The target is a peroxiredoxin from Alphaproteobacteria.

Target sequence: MRIKTFFAGLALSGLTACASMPPTPPPAKERTDAMLTIITSADPETQLMALVLTRSAMEAGERPHILLCSAGGDLALKDAPASATAPLQPKGASPQGLLKMLMSGGVGVEVCAIYLPNRPFGAEALLDGVGVAKPEDMGARIAAPGETILSF

Starting binder sequence: DIYTRIFERIFDNAPDDVDPIDLFEEFLKEILEARKEVPGTNVDMNKYFRMYREKQKRIEAAR

Structure prediction before any mutation:
């Protein structure tokens, strides 16, 4: 008994999902309060201002996430550079001090995926609670139509 | 672009003695409002920090 000619219909049914892109989430719901602060700068005044503005956004009802890349990743080290812990005027806050306060307030903090592979230390050097961003997750977040990205 | 126009409106009209933290917090509020109409944009804040520092240098040079 040869029934091979009737298999084509079932195979096409299995591929129907590939012809449709998932709909983009409605912009008004998913991303109106989503914010990503990217810190790449080694300059402690720039770093501190980025974190001050992140706090201000959070107070305004945004849900920020912090991504630390390049020299910005050093803010997340247990043994951080002196610039990360040195008090800055006018209020005596340090960049790492404010980063820790934001983490305690529920702000997610991650270093870029390429940070640790280019350093002589591993994840054990990061402050507790600091993650390592997956490139695919950050790519999806950056591409999201409702994401507000501030880079420093 | 829209963020450069917002920056110029806030910073060109500000008195010279206003705390830059307050000006940048106002700029942030305007970015977040503009986002409701123009979603999914990246704002390079270092551009605006440079523009601010250049403005301050011109003010100092004019004294």
């Amino acid at each position: 008994m040869r029934i091979k000619t009737f298999f084509a219909g079932l195979a096409l049914s299995g591929l129907t999902a590939c012809a449709s892109m998932p709909p983009t989430p409605p912009p008004a719901k998913e991303r109106t309060d989503a914010m990503l602060t990217i810190i790449t700068s080694a300059d402690p005044e720039t770093q501190l201002m980025a974190l001050v503005l992140t706090r201000s956004a959070m107070e305004a009802g945004e849900r920020p996430h912090i991504l630390l890349c390049s020299a910005g990743g050093d803010l997340a080290l247990k043994d951080a550079p002196a610039s990360a812990t040195a008090p800055l005027q006018p209020k005596g806050a340090s960049p790492q001090g404010l980063l820790k306060m934001l983490m305690s307030g529920g702000v997610g903090v991650e270093v870029c995926a390429i940070y640790l592979p280019n350093r002589p230390f591993g994840a054990e050097a990061l402050l507790d609670g600091v993650g390592v961003a997956k490139p695919e997750d950050m790519g999806a977040r950056i591409a999201a139509p409702g994401e507000t990205i501030l880079s420093f | 672009d829209i963020y450069t126009r917002i920056f110029e409106r806030i910073f060109d009209n500000a008195p010279d003695d206003v705390d830059p933290i307050d000006l940048f917090e106002e700029f942030l509020k305007e970015i977040l409002e503009a986002r409701k109409e123009v979603p999914g944009t990246n704002v390079d804040m270092n551009k605006y920090f440079r523009m601010y520092r250049e403005k301050q240098k011109r003010i100092e040079a004019a004294r």

All structures and binding effects described here are computed predictions, and none has been measured.

The first variant changes the binder's E to N at position 25 and L to I at 28, in helix 2, and F to D at 49, in helix 3. It is predicted to be very harmful, and no reliable complex emerges. Binder L28 and F49 originally cover nonpolar side chains, including target L53, M49 and F152, so a charge at 49 is one plausible cause.

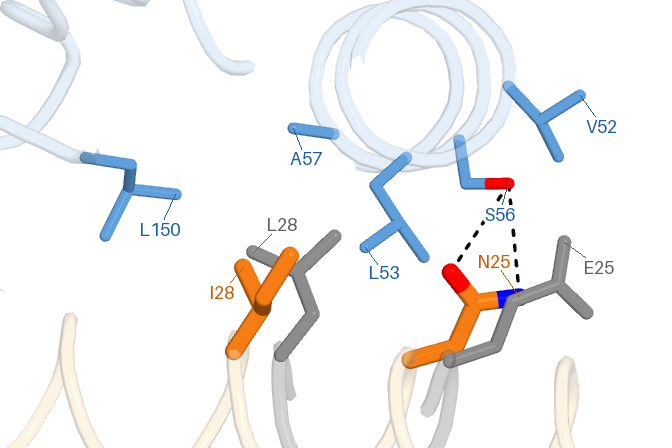
L to I at 28 and E to N at 25 are shown near target L53, S56 and A57, with old side chains gray, new ones orange and target residues blue. The close-ups each come from a single predicted structure, whose polar contacts are dashed; the text counts only contacts that most of the models share.

Mutating I to N at position 31, T to S at 41 and V to R at 43 is also predicted to be very harmful, leaving the binder's placement uncertain. In the starting design, binder I31 and strand residue V43 both lean on target L150, which polar replacements probably cover poorly.

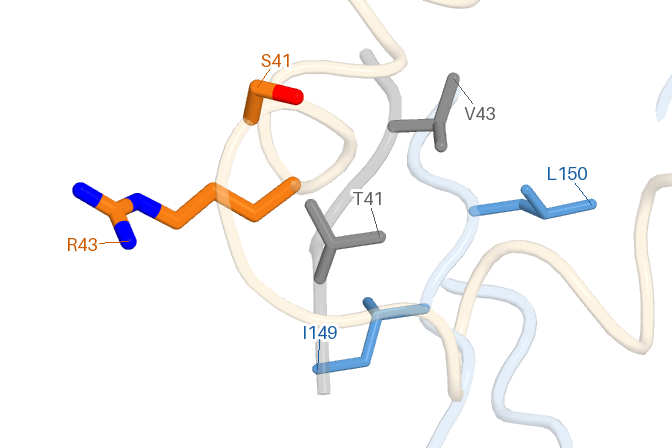
V to R at 43 and T to S at 41 are laid onto the earlier pose beside target I149 and L150.

Together, L to R at position 32, G to I at 40 and N to Y at 46 are predicted to be strongly harmful. Originally, binder L32 meets target E62, loop residue G40 grazes the target, and N46 rests on target F152. Without a dependable model of the variant, the cause stays open.

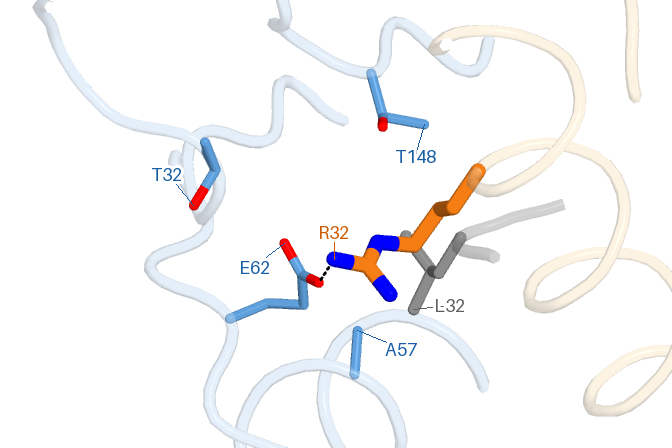
L to R at 32 is shown with target A57, E62 and T148.

The combination of F to Y at position 24, I to Q at 31 and F to W at 49 is predicted to be very harmful and yields no trustworthy pose. Added polarity near target L53 and L150, or added bulk near target M49, may be responsible.

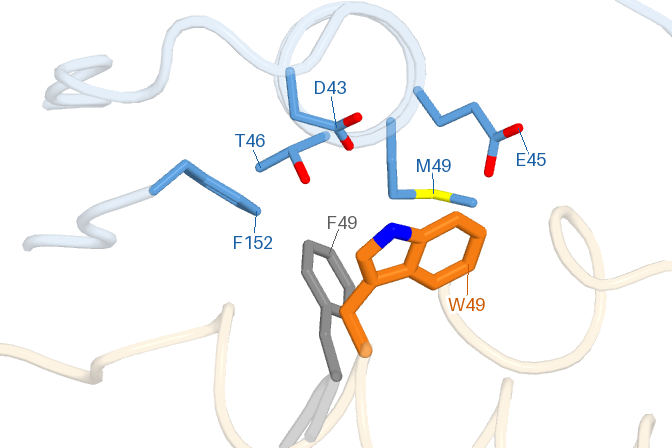
F to W at 49 appears beside target T46, M49 and F152.

Changing I to F at position 21, N to W at 46 and F to L at 49 is predicted to be harmful. Binder F21 adds target L48 and V52 to its partners, W46 gains a backbone hydrogen bond to target S151, and L49 keeps the old contacts. Binder I31 loses target L150, but the contacts give no clear explanation.

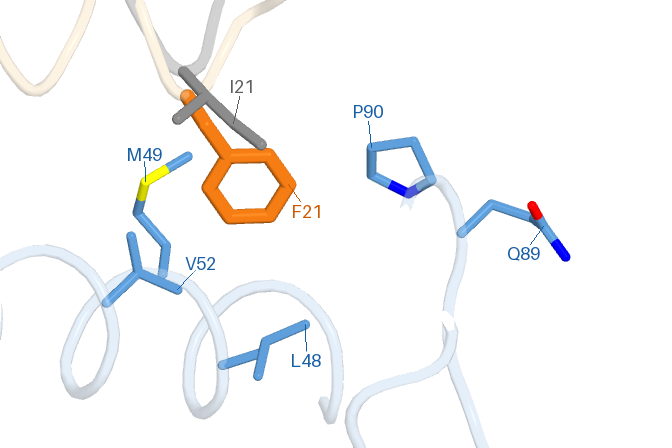
I to F at 21 is shown among target L48, M49, V52 and P90.

The mutation E to K at position 25 is predicted to be helpful. This helix 2 residue still lies against target S56 but gives up its hydrogen bond there. As no contact is gained, the benefit may come from reversing a charge on an acidic binder. This variant becomes the running best.

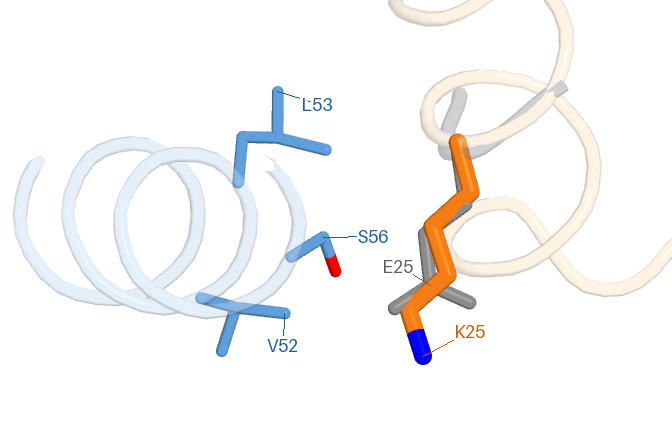
E to K at 25 appears with target V52, L53 and S56.

On that background, N to L at position 46 is predicted to be harmful. The leucine, in helix 3, keeps target F152 and also reaches target T46, so the contacts do not account for the setback.

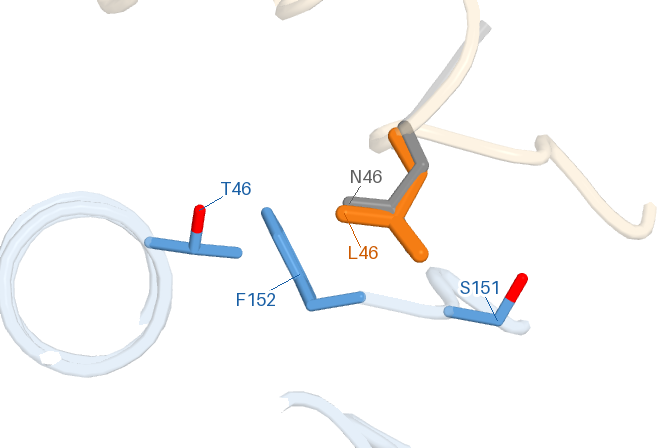
N to L at 46 is shown near target T46, S151 and F152.

A variant with I to M at position 21, N to T at 42 and N to W at 46 is predicted to be very harmful. Binder M21 trades target P90 for V52, T42 stays on target I149, and W46 adds target T46 and S151. Although binder R53 gains a salt bridge to target E45, binder K25 and L28 both leave target S56, suggesting that helix 2 shifts.

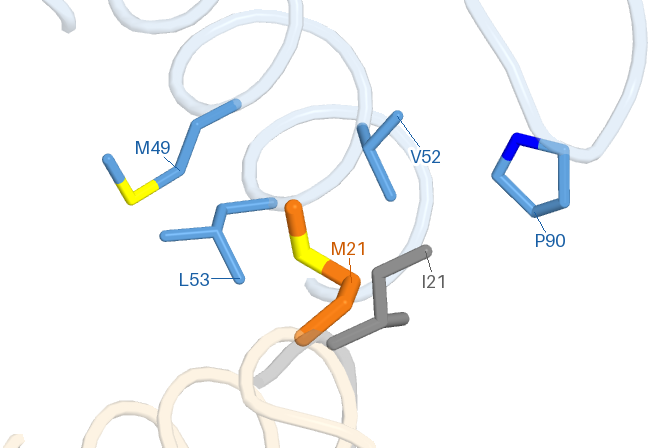
I to M at 21 appears among target M49, V52 and P90.

Alone, L to M at position 28 is predicted to be strongly harmful. Methionine keeps target L53, S56 and A57 and extends to L150. The contacts show no loss, though branched leucine may fit better than a longer, more flexible chain.

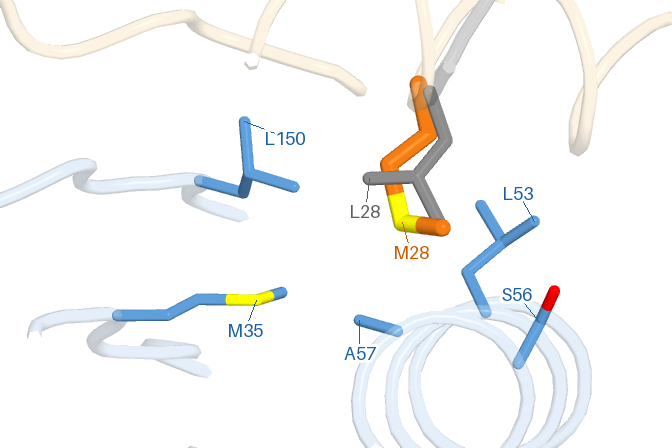
L to M at 28 is shown with target L53, S56, A57 and L150.

Combining R to K at position 35, D to N at 44 and F to S at 49 is predicted to be very harmful. Binder K35 preserves the salt bridge to target E62, and position 44 stays peripheral. Serine gives up nearly all of phenylalanine's packing against target T46, M49 and F152, making lost nonpolar cover the likeliest cause.

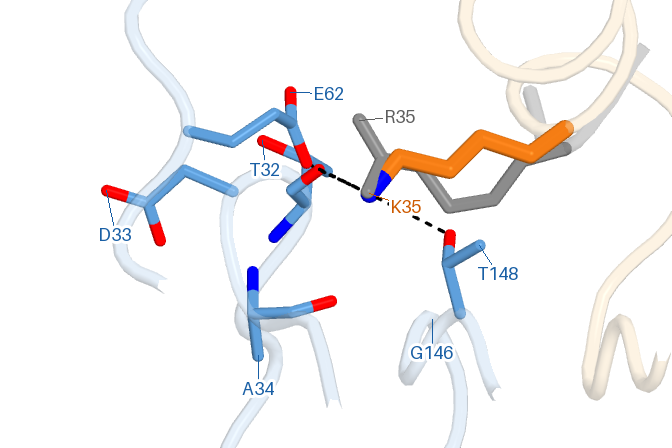
R to K at 35 appears near target T32, A34, E62 and T148.

By itself, R to W at position 35 is predicted to be very harmful. Tryptophan lies against target R31 and G146 to T148, without arginine's salt bridge to target E62 or hydrogen bonds to target T32 and T148. Binder I31 also leaves target L150, so the bulky ring may displace helix 2.

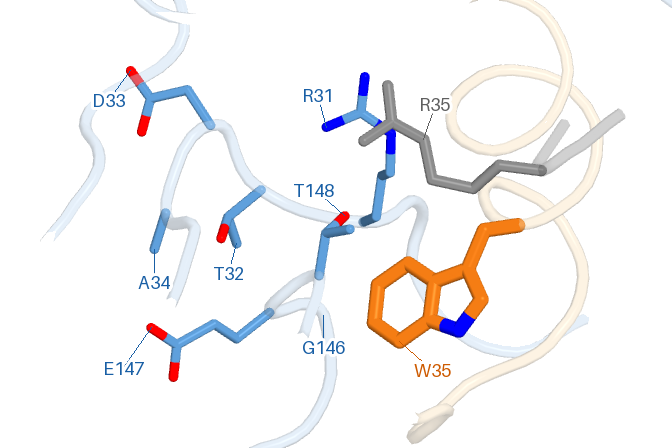
R to W at 35 is shown beside target R31, G146, E147 and T148.

The set of I to M at position 21, R to Q at 35 and D to E at 44 is predicted to be strongly harmful. Binder Q35 retains only packing with target T148, M21 again swaps target P90 for V52, and E44 remains marginal. Binder T41 and V43 lose backbone hydrogen bonds to target I149 and S151, which suggests loosened strand pairing.

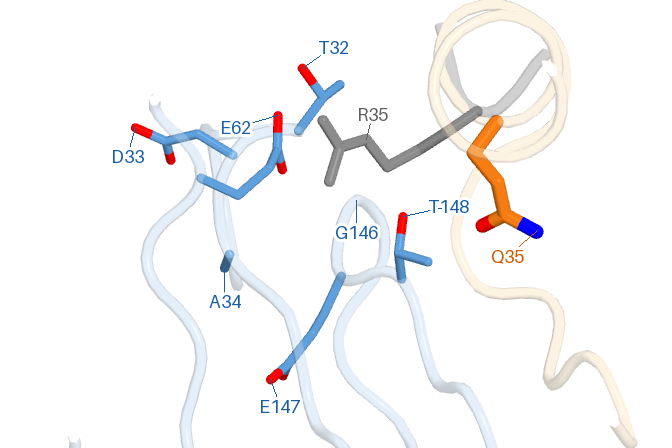
R to Q at 35 appears with target T32, E62 and T148.

Changing G to R at position 40, T to V at 41 and N to L at 46 is predicted to be helpful. Binder R40 reaches target A143, and L46 adds a backbone hydrogen bond to target S151. Binder V41, branched like threonine but nonpolar, keeps its backbone bond to target I149 and now packs against target T148. Since L46 alone is predicted to be harmful, the gain probably involves position 40, 41 or both. All three mutations enter the running best.

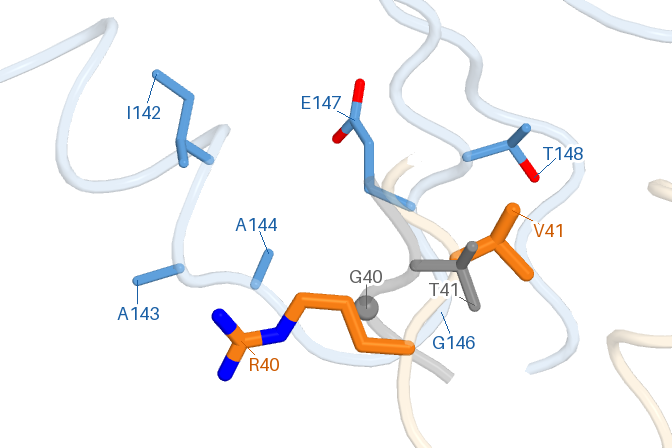
T to V at 41 and G to R at 40 are shown near target A143 and T148.

Mutating I to F at position 31, L to H at 32 and V to S at 41 is predicted to be very harmful, with no reliable placement. Binder L32 and V41 both contact target T148 in the running best, and more polar replacements may undo that packing.

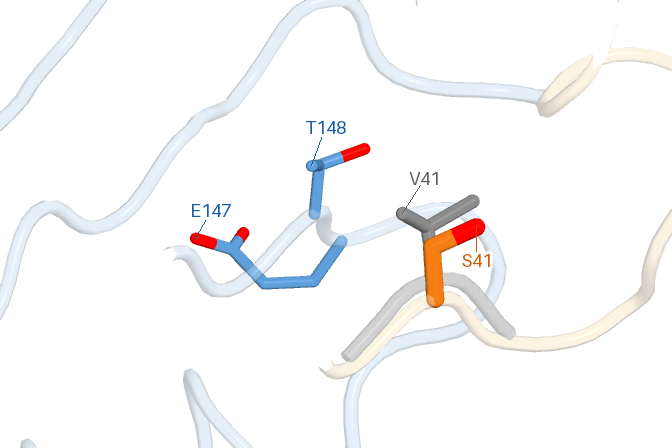
V to S at 41 appears beside target E147 and T148.

The mutation R to G at position 35 is predicted to be harmless, with about the same outcome as the running best, and is not kept. The salt bridge to target E62 disappears, while binder L28 regains target S56. That bridge therefore seems dispensable in this background.

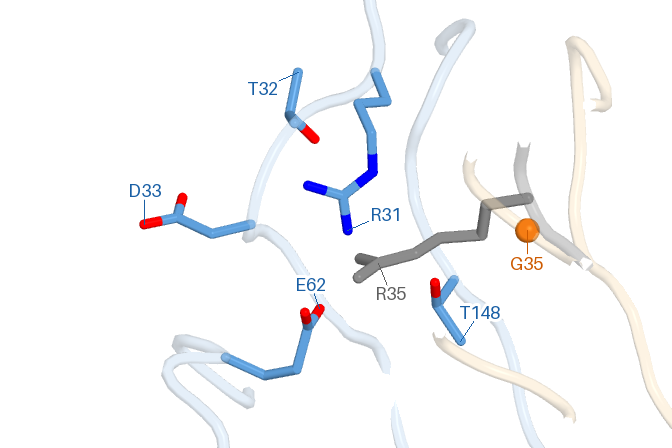
R to G at 35 is shown with target R31, E62 and T148.

Jointly, D to N at position 44, F to V at 49 and R to H at 53 are predicted to be harmless, and the running best stands. Binder V49 only brushes target T46, and H53 loses arginine's salt bridge to target D43 and hydrogen bond to target T46. The contacts do not reveal why these losses in helix 3 are tolerated.

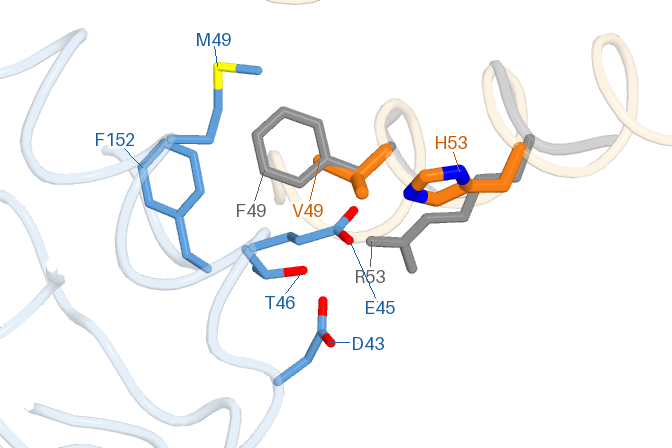
F to V at 49 and R to H at 53 appear near target D43, E45, T46 and M49.

A variant carrying L to S at position 32, V to H at 41 and V to L at 43 is predicted to be very harmful, and its pose is uncertain. Both binder valines pair with the target strand at I149 to S151. Valine favors strand geometry, so replacing them may destabilize the pairing, although binder L32's packing could also matter.

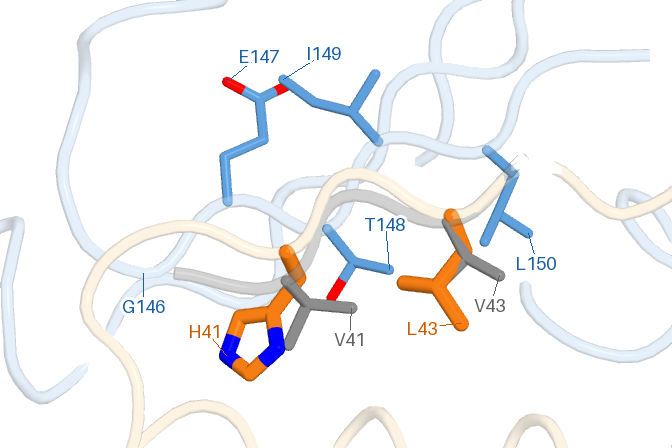
V to L at 43 and V to H at 41 are shown along target T148, I149 and L150.

On its own, V to Y at position 41 is predicted to be strongly harmful. No dependable complex results, suggesting that the ring cannot fit where valine sits against target T148.

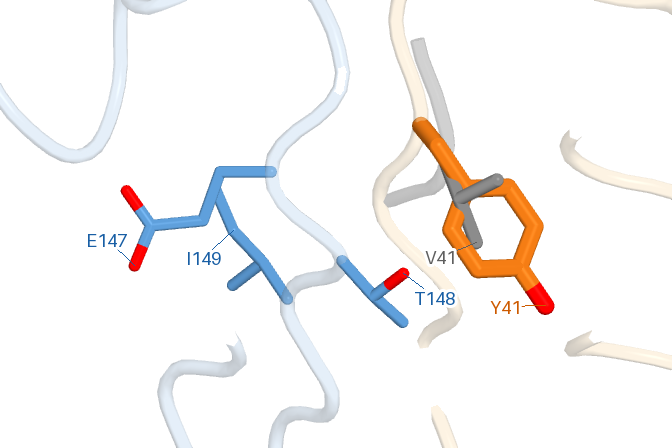
V to Y at 41 appears with target E147, T148 and I149.

Combining F to I at position 27, R to G at 35 and F to I at 49 is predicted to be helpful. Binder position 27 has no lasting target contact before or after, while the backbone of G35 hydrogen bonds to target R31. Binder I49 keeps target M49 and F152, and R53 gains a salt bridge to target E45. No single mutation can be credited, and all three are kept.

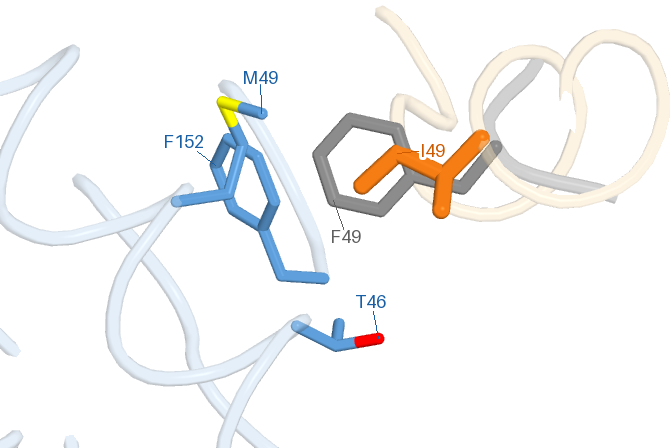
F to I at 49 is shown beside target T46, M49 and F152.

This last variant is the best overall and is predicted to bind far better than the start, with a confidently modelled interface. It carries K25, I27, G35, R40, V41, L46 and I49.

Final binder sequence: DIYTRIFERIFDNAPDDVDPIDLFKEILKEILEAGKEVPRVNVDMLKYIRMYREKQKRIEAAR

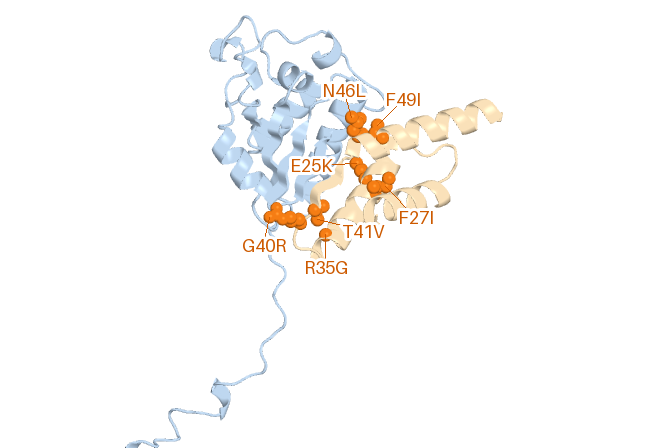
The final complex is shown with the target pale blue, the binder pale orange and side chains that differ from the start as orange spheres.

The predictions favor a binder whose backbone at positions 41 to 46 pairs with target I149 to S151, with compact, branched valines at 41 and 43. Nonpolar side chains carry the neighboring surface: binder F24, L28 and L32 cover target M49, L53 and A57, while binder M45, L46 and I49 cover target L150, F152 and M49. At the edges, the predictions favor lysine over glutamate at 25, and the best design has R40 bonding to the target backbone at I142 to A144 and R53 pairing with target D43 and E45. Position 35 needs no side chain in the later designs.

The clearest choices to avoid are methionine at 28, tryptophan at 35 and tyrosine at 41, and leucine at 46 is unfavorable when introduced alone. Polar residues at 31, 32, 43 and 49 also appear disfavored, although that evidence comes only from combined mutations.